# Designing a minibinder against a Psychrobacter TusA family sulfurtransferase

Target, a sulfurtransferase TusA family protein from Psychrobacter: MNADNCSNSISSQPYLVCLAPTLVASDKDMIVTNLRLLPAGYISDIQSDTASLSTERAHNNGVTIKALVDGRGLACPMPLLKTKVALRNLAIGDSLYVIATDPNSRADITAFCQHTQQASNALGLQLILNKSTTDQTMPASIETKTSASFDTIFHFIITKTDSN

Starting minibinder: NEELRRRVFREFERQVNVPEMETWYPEDMIELSRELYEEYRRRGDRERALMALFLLQFFQRLAAQ

Computed backbone of the complex, before any changes:
């Protein structure tokens, strides 16, 4: 019943993220850790227990993350490949969280979502988060002038929707 | 062209030598890799087109096993 908590979007409010119970614990930890990098105002809360949401479900910008694609350290087009496979396995209304570090992957994933899949289906995609964050952690090899590359993480939340 | 091909091939090998490759579905990846190859060729992005081609060939071999 996660749909009640995460299916309605009121575009003027930050998102309430619900982590599907089928996610393994390490994926849940990774999702929380990386979503917490985002500036205030994008994510209002992250919850992994649908029972804790039962009283407020219908009135927030809820998003149910069902899967994670960790594309950090992978060069284009590998993160897009993983994204398409993960989306194939999602139900309509569920969302995928993708993280990547290659700027070419940001462009590929953005264009992919904008053009929608035209192969043999009518499935739609909604890119509800497309944001970069920069974190000055390890390693220090970023001393090159390509300062936006290694410690910058690109974040995507993609919701699978019905055909337009 | 030979130096670019070698450089891209080394990057390709680095990326497919990961533990989660067994969770990928070769048939789906063949179709996606072909689409990306055609797209990058159309854009004139030779490096990305080569990467997509190596991925296509890799998944074709994997599906044949």
């Amino acid at each position: 019943m996660n749909a009640d908590n995460c299916s309605n979007s009121i575009s003027s409010q930050p998102y309430l993220v619900c982590l599907a119970p089928t996610l393994v614990a390490s994926d849940k930890d990774m999702i929380v850790t990386n979503l917490r990098l985002l500036p205030a105002g994008y994510i209002s809360d992250i919850q992994s227990d649908t029972a804790s949401l039962s009283t407020e479900r219908a009135h927030n910008n809820g998003v149910t993350i069902k899967a994670l694609v960790d594309g950090r350290g992978l060069a284009c087009p590998m993160p897009l490949l993983k994204t398409k496979v993960a989306l194939r396995n999602l139900a309509i209304g569920d969302s995928l969280y993708v993280i990547a570090t290659d700027p070419n992957s940001r462009a590929d994933i953005t264009a992919f979502c904008q053009h929608t899949q035209q192969a043999s289906n009518a499935l739609g995609l909604q890119l509800i988060l497309n944001k970069s964050t920069t974190d000055q952690t390890m390693p220090a090899s970023i001393e090159t002038k390509t300062s936006a590359s290694f410690d910058t993480i690109f974040h995507f939340i993609i919701t699978k929707t019905d055909s337009n | 062209n030979e130096e670019l091909r070698r450089r891209v091939f080394r990057e390709f090998e680095r990326q497919v030598n990961v533990p989660e490759m067994e969770t990928w579905y070769p048939e789906d990846m063949i179709e996606l890799s072909r689409e990306l190859y055609e797209e990058y060729r159309r854009r004139g992005d030779r490096e990305r087109a080569l990467m997509a081609l190596f991925l296509l060939q890799f998944f074709q071999r994997l599906a044949a096993q």

Every structure and every effect on binding described here is computed by a predictive model, not measured.

## S33F

Q: What does phenylalanine do at position 33, in the binder's third helix?

A: S33F is predicted to be harmful. The serine only grazes target L81, and with phenylalanine the model cannot place the binder reliably. There may be too little room for a ring. The starting sequence remains the working design.

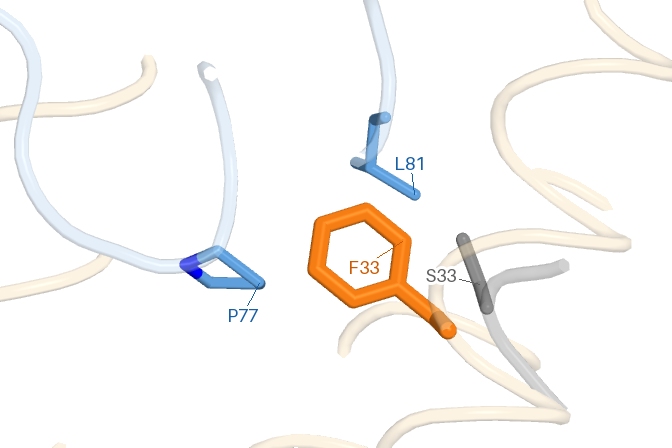
S33F on the earlier pose near target P77 and L81, with the old side chain gray, the new one orange and target residues blue. Each close-up shows one of several predicted models, with close polar atoms joined by dashes; some don't hold up in repeat predictions, and the text doesn't count them.

## R43L

Q: Can leucine replace the arginine at binder position 43?

A: R43L comes out behind in the prediction and is dropped. R43, in the third helix, forms a salt bridge with target D108. Leucine cannot pair with a charge, which may be why the variant's binding position is uncertain.

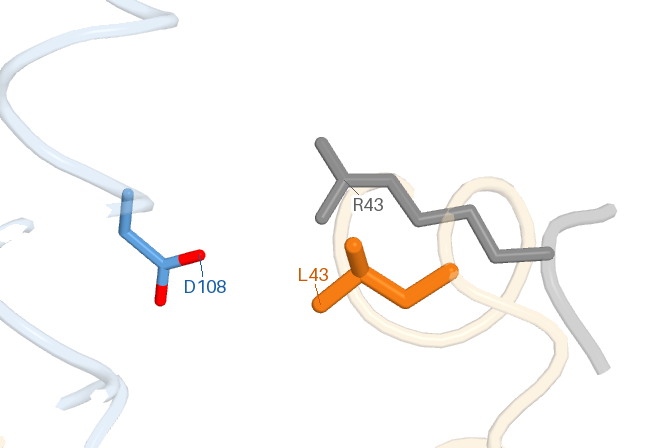
R43L on the earlier pose, beside target D108.

## M21L

Q: How does leucine fare at position 21, in the binder's second helix?

A: M21L is predicted to be harmless, but offers no gain and is not kept. Neither side chain touches the target consistently, though binder Q15 loses its contact with target M78.

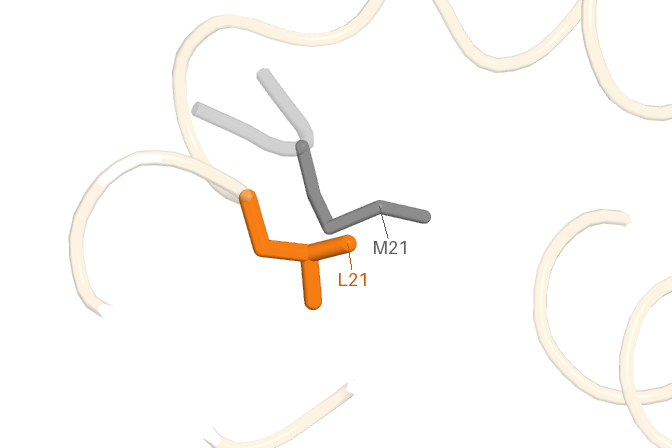
M21L, with no target residue near enough to draw.

## M29W

Q: What happens with tryptophan at position 29, in the binder's third helix?

A: The prediction puts M29W behind, so methionine stays. M29 rests against target L81, while the variant has no dependable docking. A flexible chain probably fits here more easily than a rigid double ring.

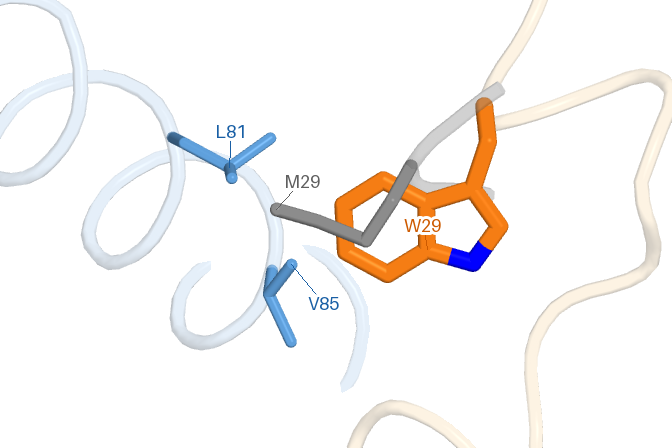
M29W with target L81 and V85.

## E11W

Q: And tryptophan at position 11, in the binder's first helix?

A: E11W is predicted to be harmful and is set aside. The glutamate lies against target A75, in a loop. With tryptophan the complex becomes uncertain, perhaps because the ring crowds that loop.

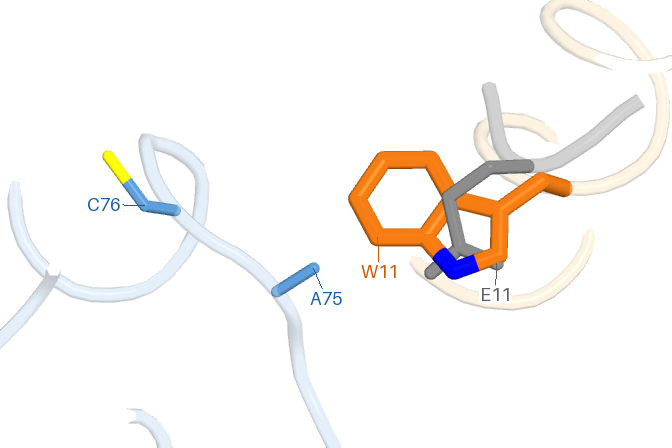
E11W on the earlier pose, near target A75 and C76.

## R43V

Q: What does valine do at binder position 43?

A: R43V comes out behind in the prediction, so arginine stays. Valine, like leucine, cannot make the salt bridge to target D108, and the model again finds no convincing arrangement. The two variants suggest that the charge matters here.

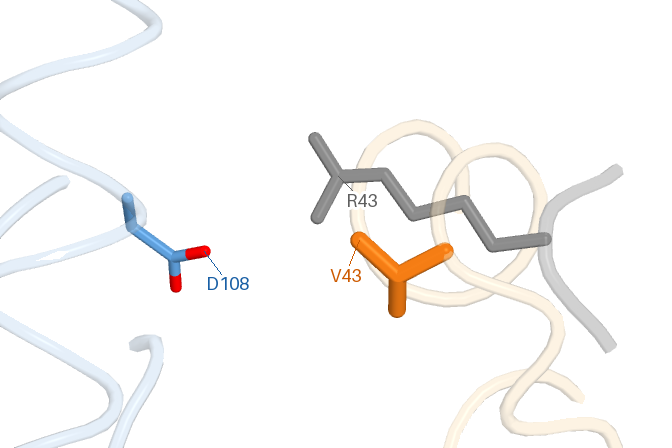
R43V on the earlier pose, beside target D108.

## E20L

Q: Can leucine stand in for E20, in the binder's second helix?

A: The change is predicted to be harmful and is discarded. E20 pairs with the positive charge of target K82. Leucine leaves that lysine without its partner, a plausible reason why the variant has no clear binding position.

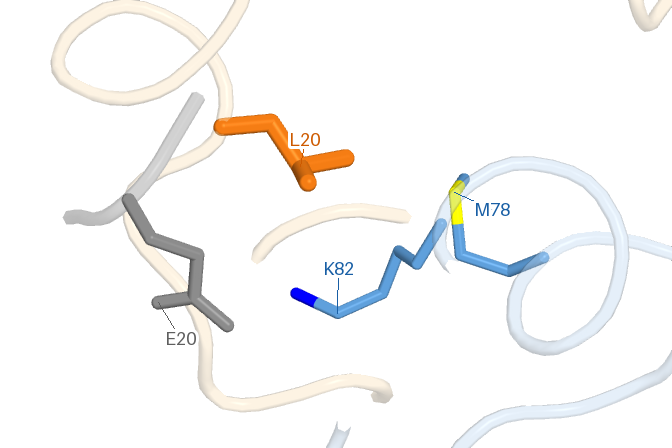
E20L on the earlier pose, with target M78 and K82.

## Q15F

Q: How does phenylalanine fare at position 15, in the binder's first helix?

A: Q15F falls behind in the prediction and is not kept. Q15 hydrogen-bonds to the backbone of target A75 and nestles against target A75 and M78. A phenyl ring cannot make that bond, which may explain the variant's unreliable placement.

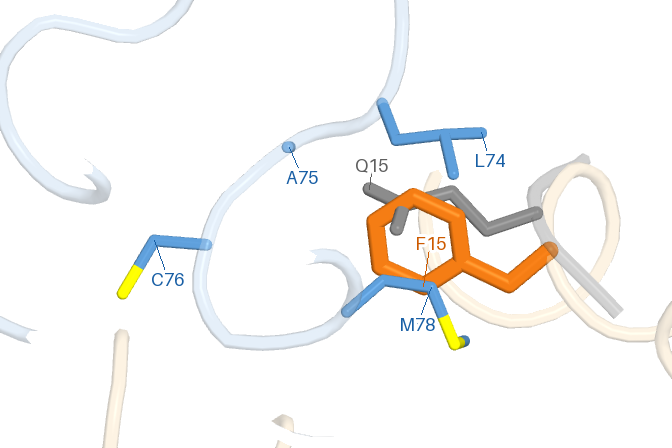
Q15F on the earlier pose, near target L74, A75, C76 and M78.

## R48S

Q: What does serine do at position 48, in the binder's fourth helix?

A: R48S is predicted to be harmful, so arginine remains. Its long side chain lies against target C76 and N104. Serine is probably too short to reach them, and the model is unsure how this variant docks.

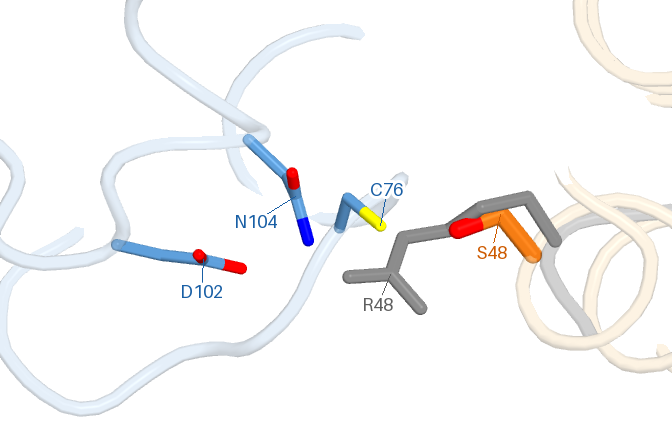
R48S with target C76, D102 and N104.

## M29F

Q: What about phenylalanine at binder position 29?

A: M29F comes out behind in the prediction and is dropped. As with tryptophan, methionine's contact with target L81 gives way to an uncertain complex. Both rings are hydrophobic, so shape is the likelier problem.

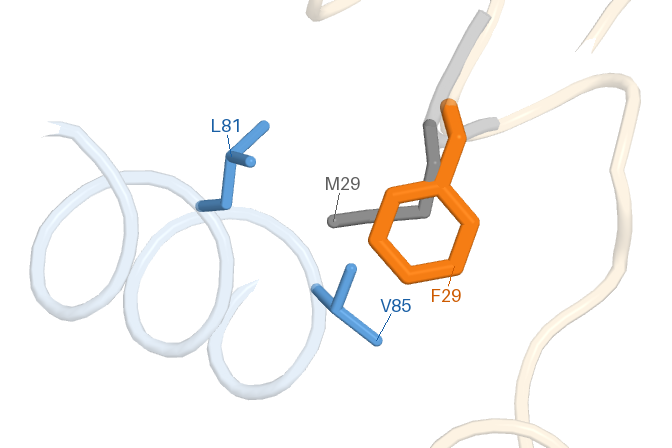
M29F with target L81 and V85.

## V16L

Q: How does leucine fare at position 16, in a binder loop?

A: V16L is predicted to be harmful, and valine stays. V16 only brushes target M78, yet one extra carbon leaves the binder without a reliable placement. So light a contact does not explain the result.

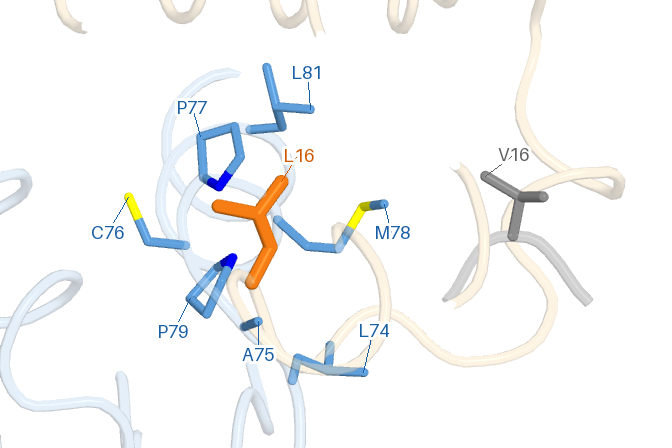
V16L on the earlier pose, near target L74 through P79 and L81.

## Q15E

Q: Can glutamate replace the glutamine at binder position 15?

A: The prediction places Q15E behind, and it is discarded. Glutamate keeps the shape but trades a hydrogen-bond donor for a negative charge. The docking becomes doubtful, which suggests that the backbone of target A75 needs glutamine's amide.

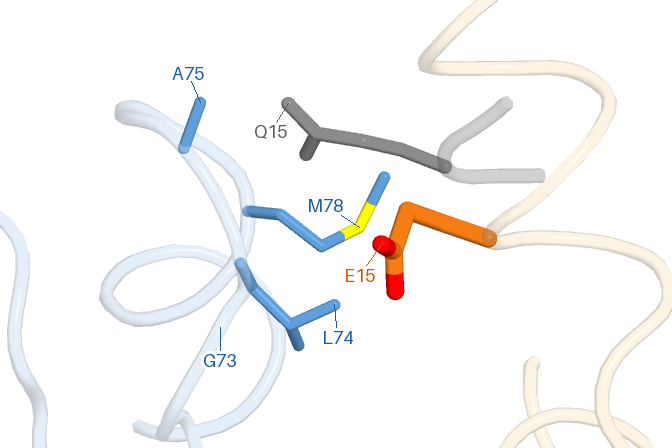
Q15E on the earlier pose, near target G73, L74, A75 and M78.

## L55I

Q: What does isoleucine do at position 55, in the binder's fourth helix?

A: L55I is predicted to be harmless, finishing about level, so leucine stays. Both side chains cover target P77, M78 and L81, a hydrophobic patch that seems to accept either shape. Elsewhere, binder E20 loses its salt bridge to target K82, and binder R48 its contact with target N104.

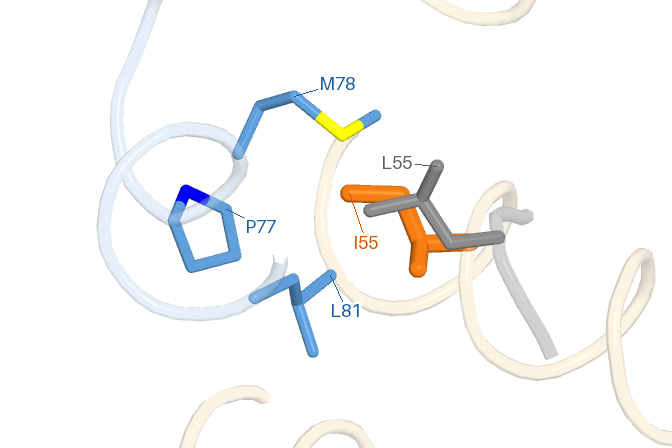
L55I with target P77, M78 and L81.

## Q15P

Q: What happens with proline at binder position 15?

A: Q15P is predicted to be harmful and is not kept. No trustworthy complex emerges. Proline may distort the helix, but it also shares a gap with phenylalanine and glutamate: no side-chain donor for the backbone of target A75.

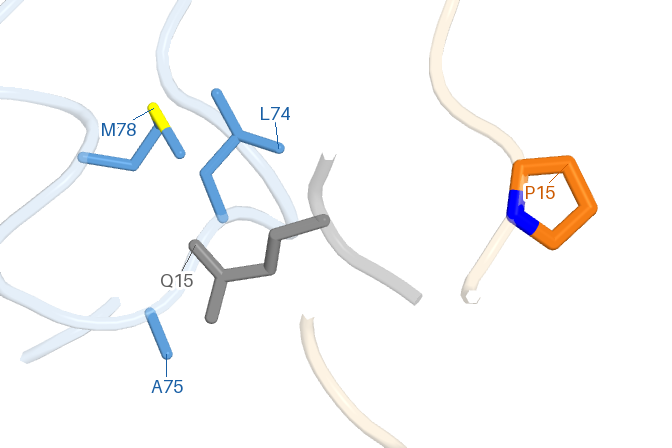
Q15P on the earlier pose, near target L74, A75 and M78.

## M51F

Q: How does phenylalanine fare at position 51, in the binder's fourth helix?

A: M51F comes out behind in the prediction, so methionine remains. M51 sits against target P77, whereas the variant's placement is uncertain. Aromatic rings often stack well on proline, but this spot may be too tight.

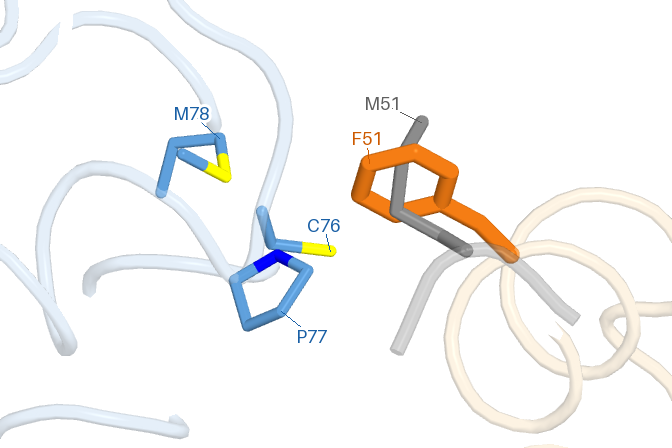
M51F with target C76, P77 and M78.

## R48W

Q: What does tryptophan do at binder position 48?

A: R48W is predicted to be harmful and is dropped. Arginine's contacts with target C76 and N104 give way to an unresolved docking. Since both a small and a bulky replacement lose, arginine's flexible reach or its charge probably matters.

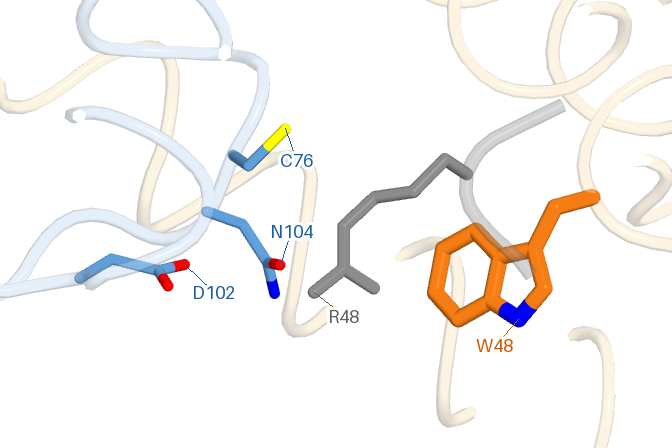
R48W on the earlier pose, with target C76, D102 and N104.

## L36Q

Q: Can glutamine replace the leucine at position 36, in the binder's third helix?

A: L36Q comes out far ahead in the prediction and joins the working design. Leucine lies against target P77, L80 and L81. Glutamine gives up P77, keeps both leucines and adds a hydrogen bond to target K84. The position seems to suit a side chain that can meet hydrophobic surface with its stem and polar groups with its tip.

Other contacts shift too. Binder L32 leaves target L81 for V85 and R88, and binder Q15 loses target M78, so the new bond may be only part of the explanation.

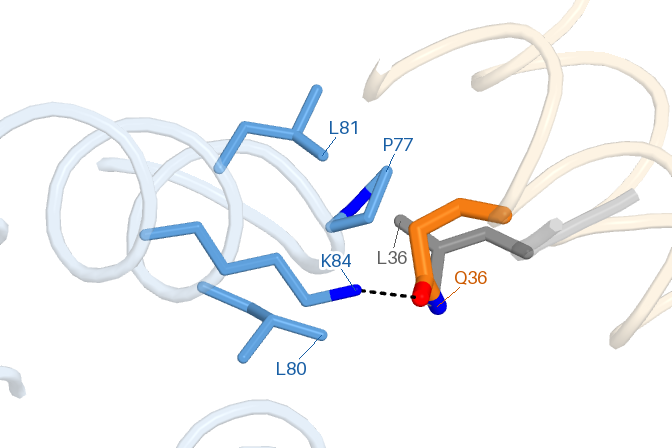
L36Q with target P77, L80, L81 and K84.

## Y25N

Q: What does asparagine do at position 25, in a binder loop?

A: Y25N is predicted to be helpful and is carried forward alongside L36Q. Tyrosine just skims target N89, and asparagine makes no consistent contact, so the benefit is probably indirect, perhaps through the loop's shape. Neighbouring W24 trades target M78 for V85, binder M29 loses target V85, and binder Q36 now reaches target P77.

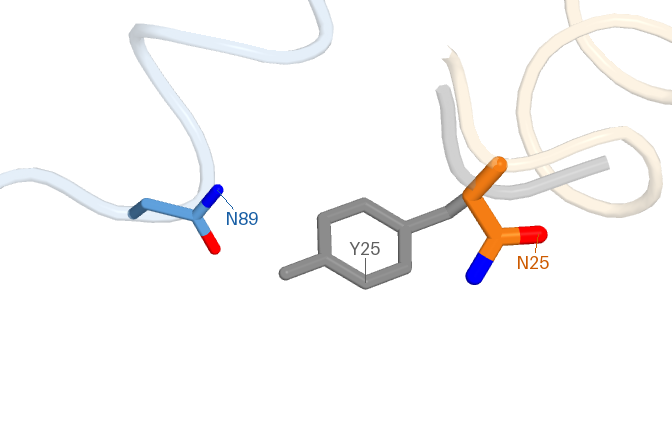
Y25N near target N89.

## E39R

Q: What happens when the charge is reversed at position 39, in the binder's third helix?

A: E39R comes out ahead in the prediction and enters the working design. Glutamate has no lasting target contact, while arginine forms a salt bridge with target D108. Replacing a like charge with an opposite one is the likely benefit.

Binder W24 also regains target M78, and binder D28 and M29 meet target K84. Three contacts disappear: binder E11 with target A75, binder R48 with target N104, and the salt bridge from binder E31 to target R88.

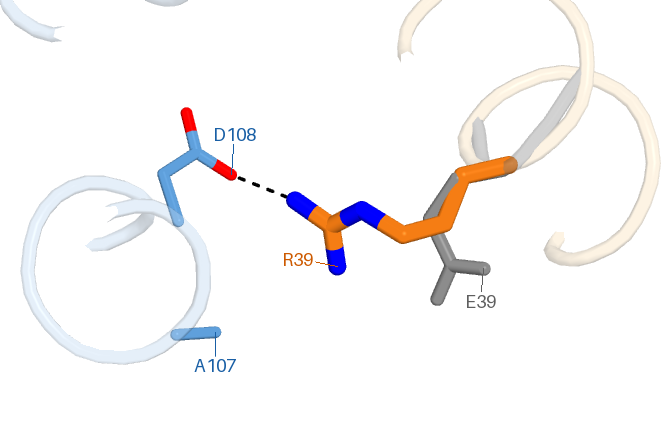
E39R with target A107 and D108, the old binder laid onto the new pose.

## The resulting design

The best design combines Y25N, L36Q and E39R. It comes out far ahead of the start in the prediction, with a confidently modelled interface.

Final sequence: NEELRRRVFREFERQVNVPEMETWNPEDMIELSREQYERYRRRGDRERALMALFLLQFFQRLAAQ

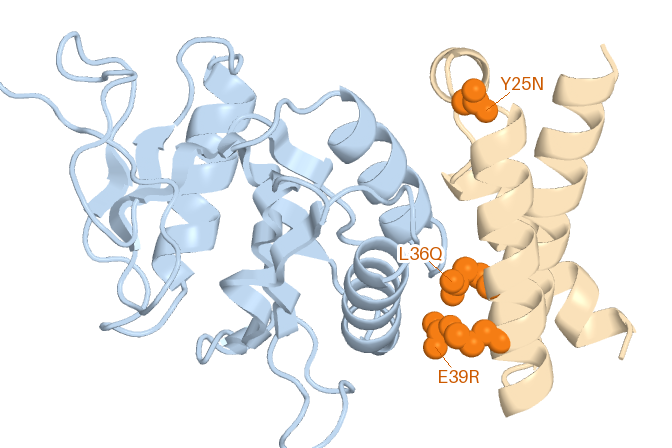
The whole final complex, with the target pale blue, the binder pale orange and the changed side chains as orange spheres.

## What this target wants from a binder

The predictions favor a close hydrophobic fit over target P77, M78, L80, L81 and V85, supplied by binder M21, W24, M29, L32, M51, A52 and L55. Methionine is preferred to the rings tried at 29 and 51, while 55 accepts leucine or isoleucine. At 36, glutamine is strongly favored over leucine. It lies against target P77 and L80 in the final model, where its earlier hydrogen bond to target K84 no longer appears.

Around that patch, the predictions favor matched charges. Acidic binder E20 and D28 pair with target K82 and R88, and basic binder R39 and R48 with target D108 and D102. Binder Y40 also hydrogen-bonds to target D108, while binder R14 and Q15 bond to the backbone of target G73 and A75. At binder position 25, which makes no steady contact, asparagine is preferred to tyrosine.

The changes to avoid, going by these predictions, are those that remove the amide at binder position 15 or the charges at 20, 43 and 48, though 43 was tested only before R39 arrived. Added bulk at 11, 16, 29, 33 and 51 is also disfavored.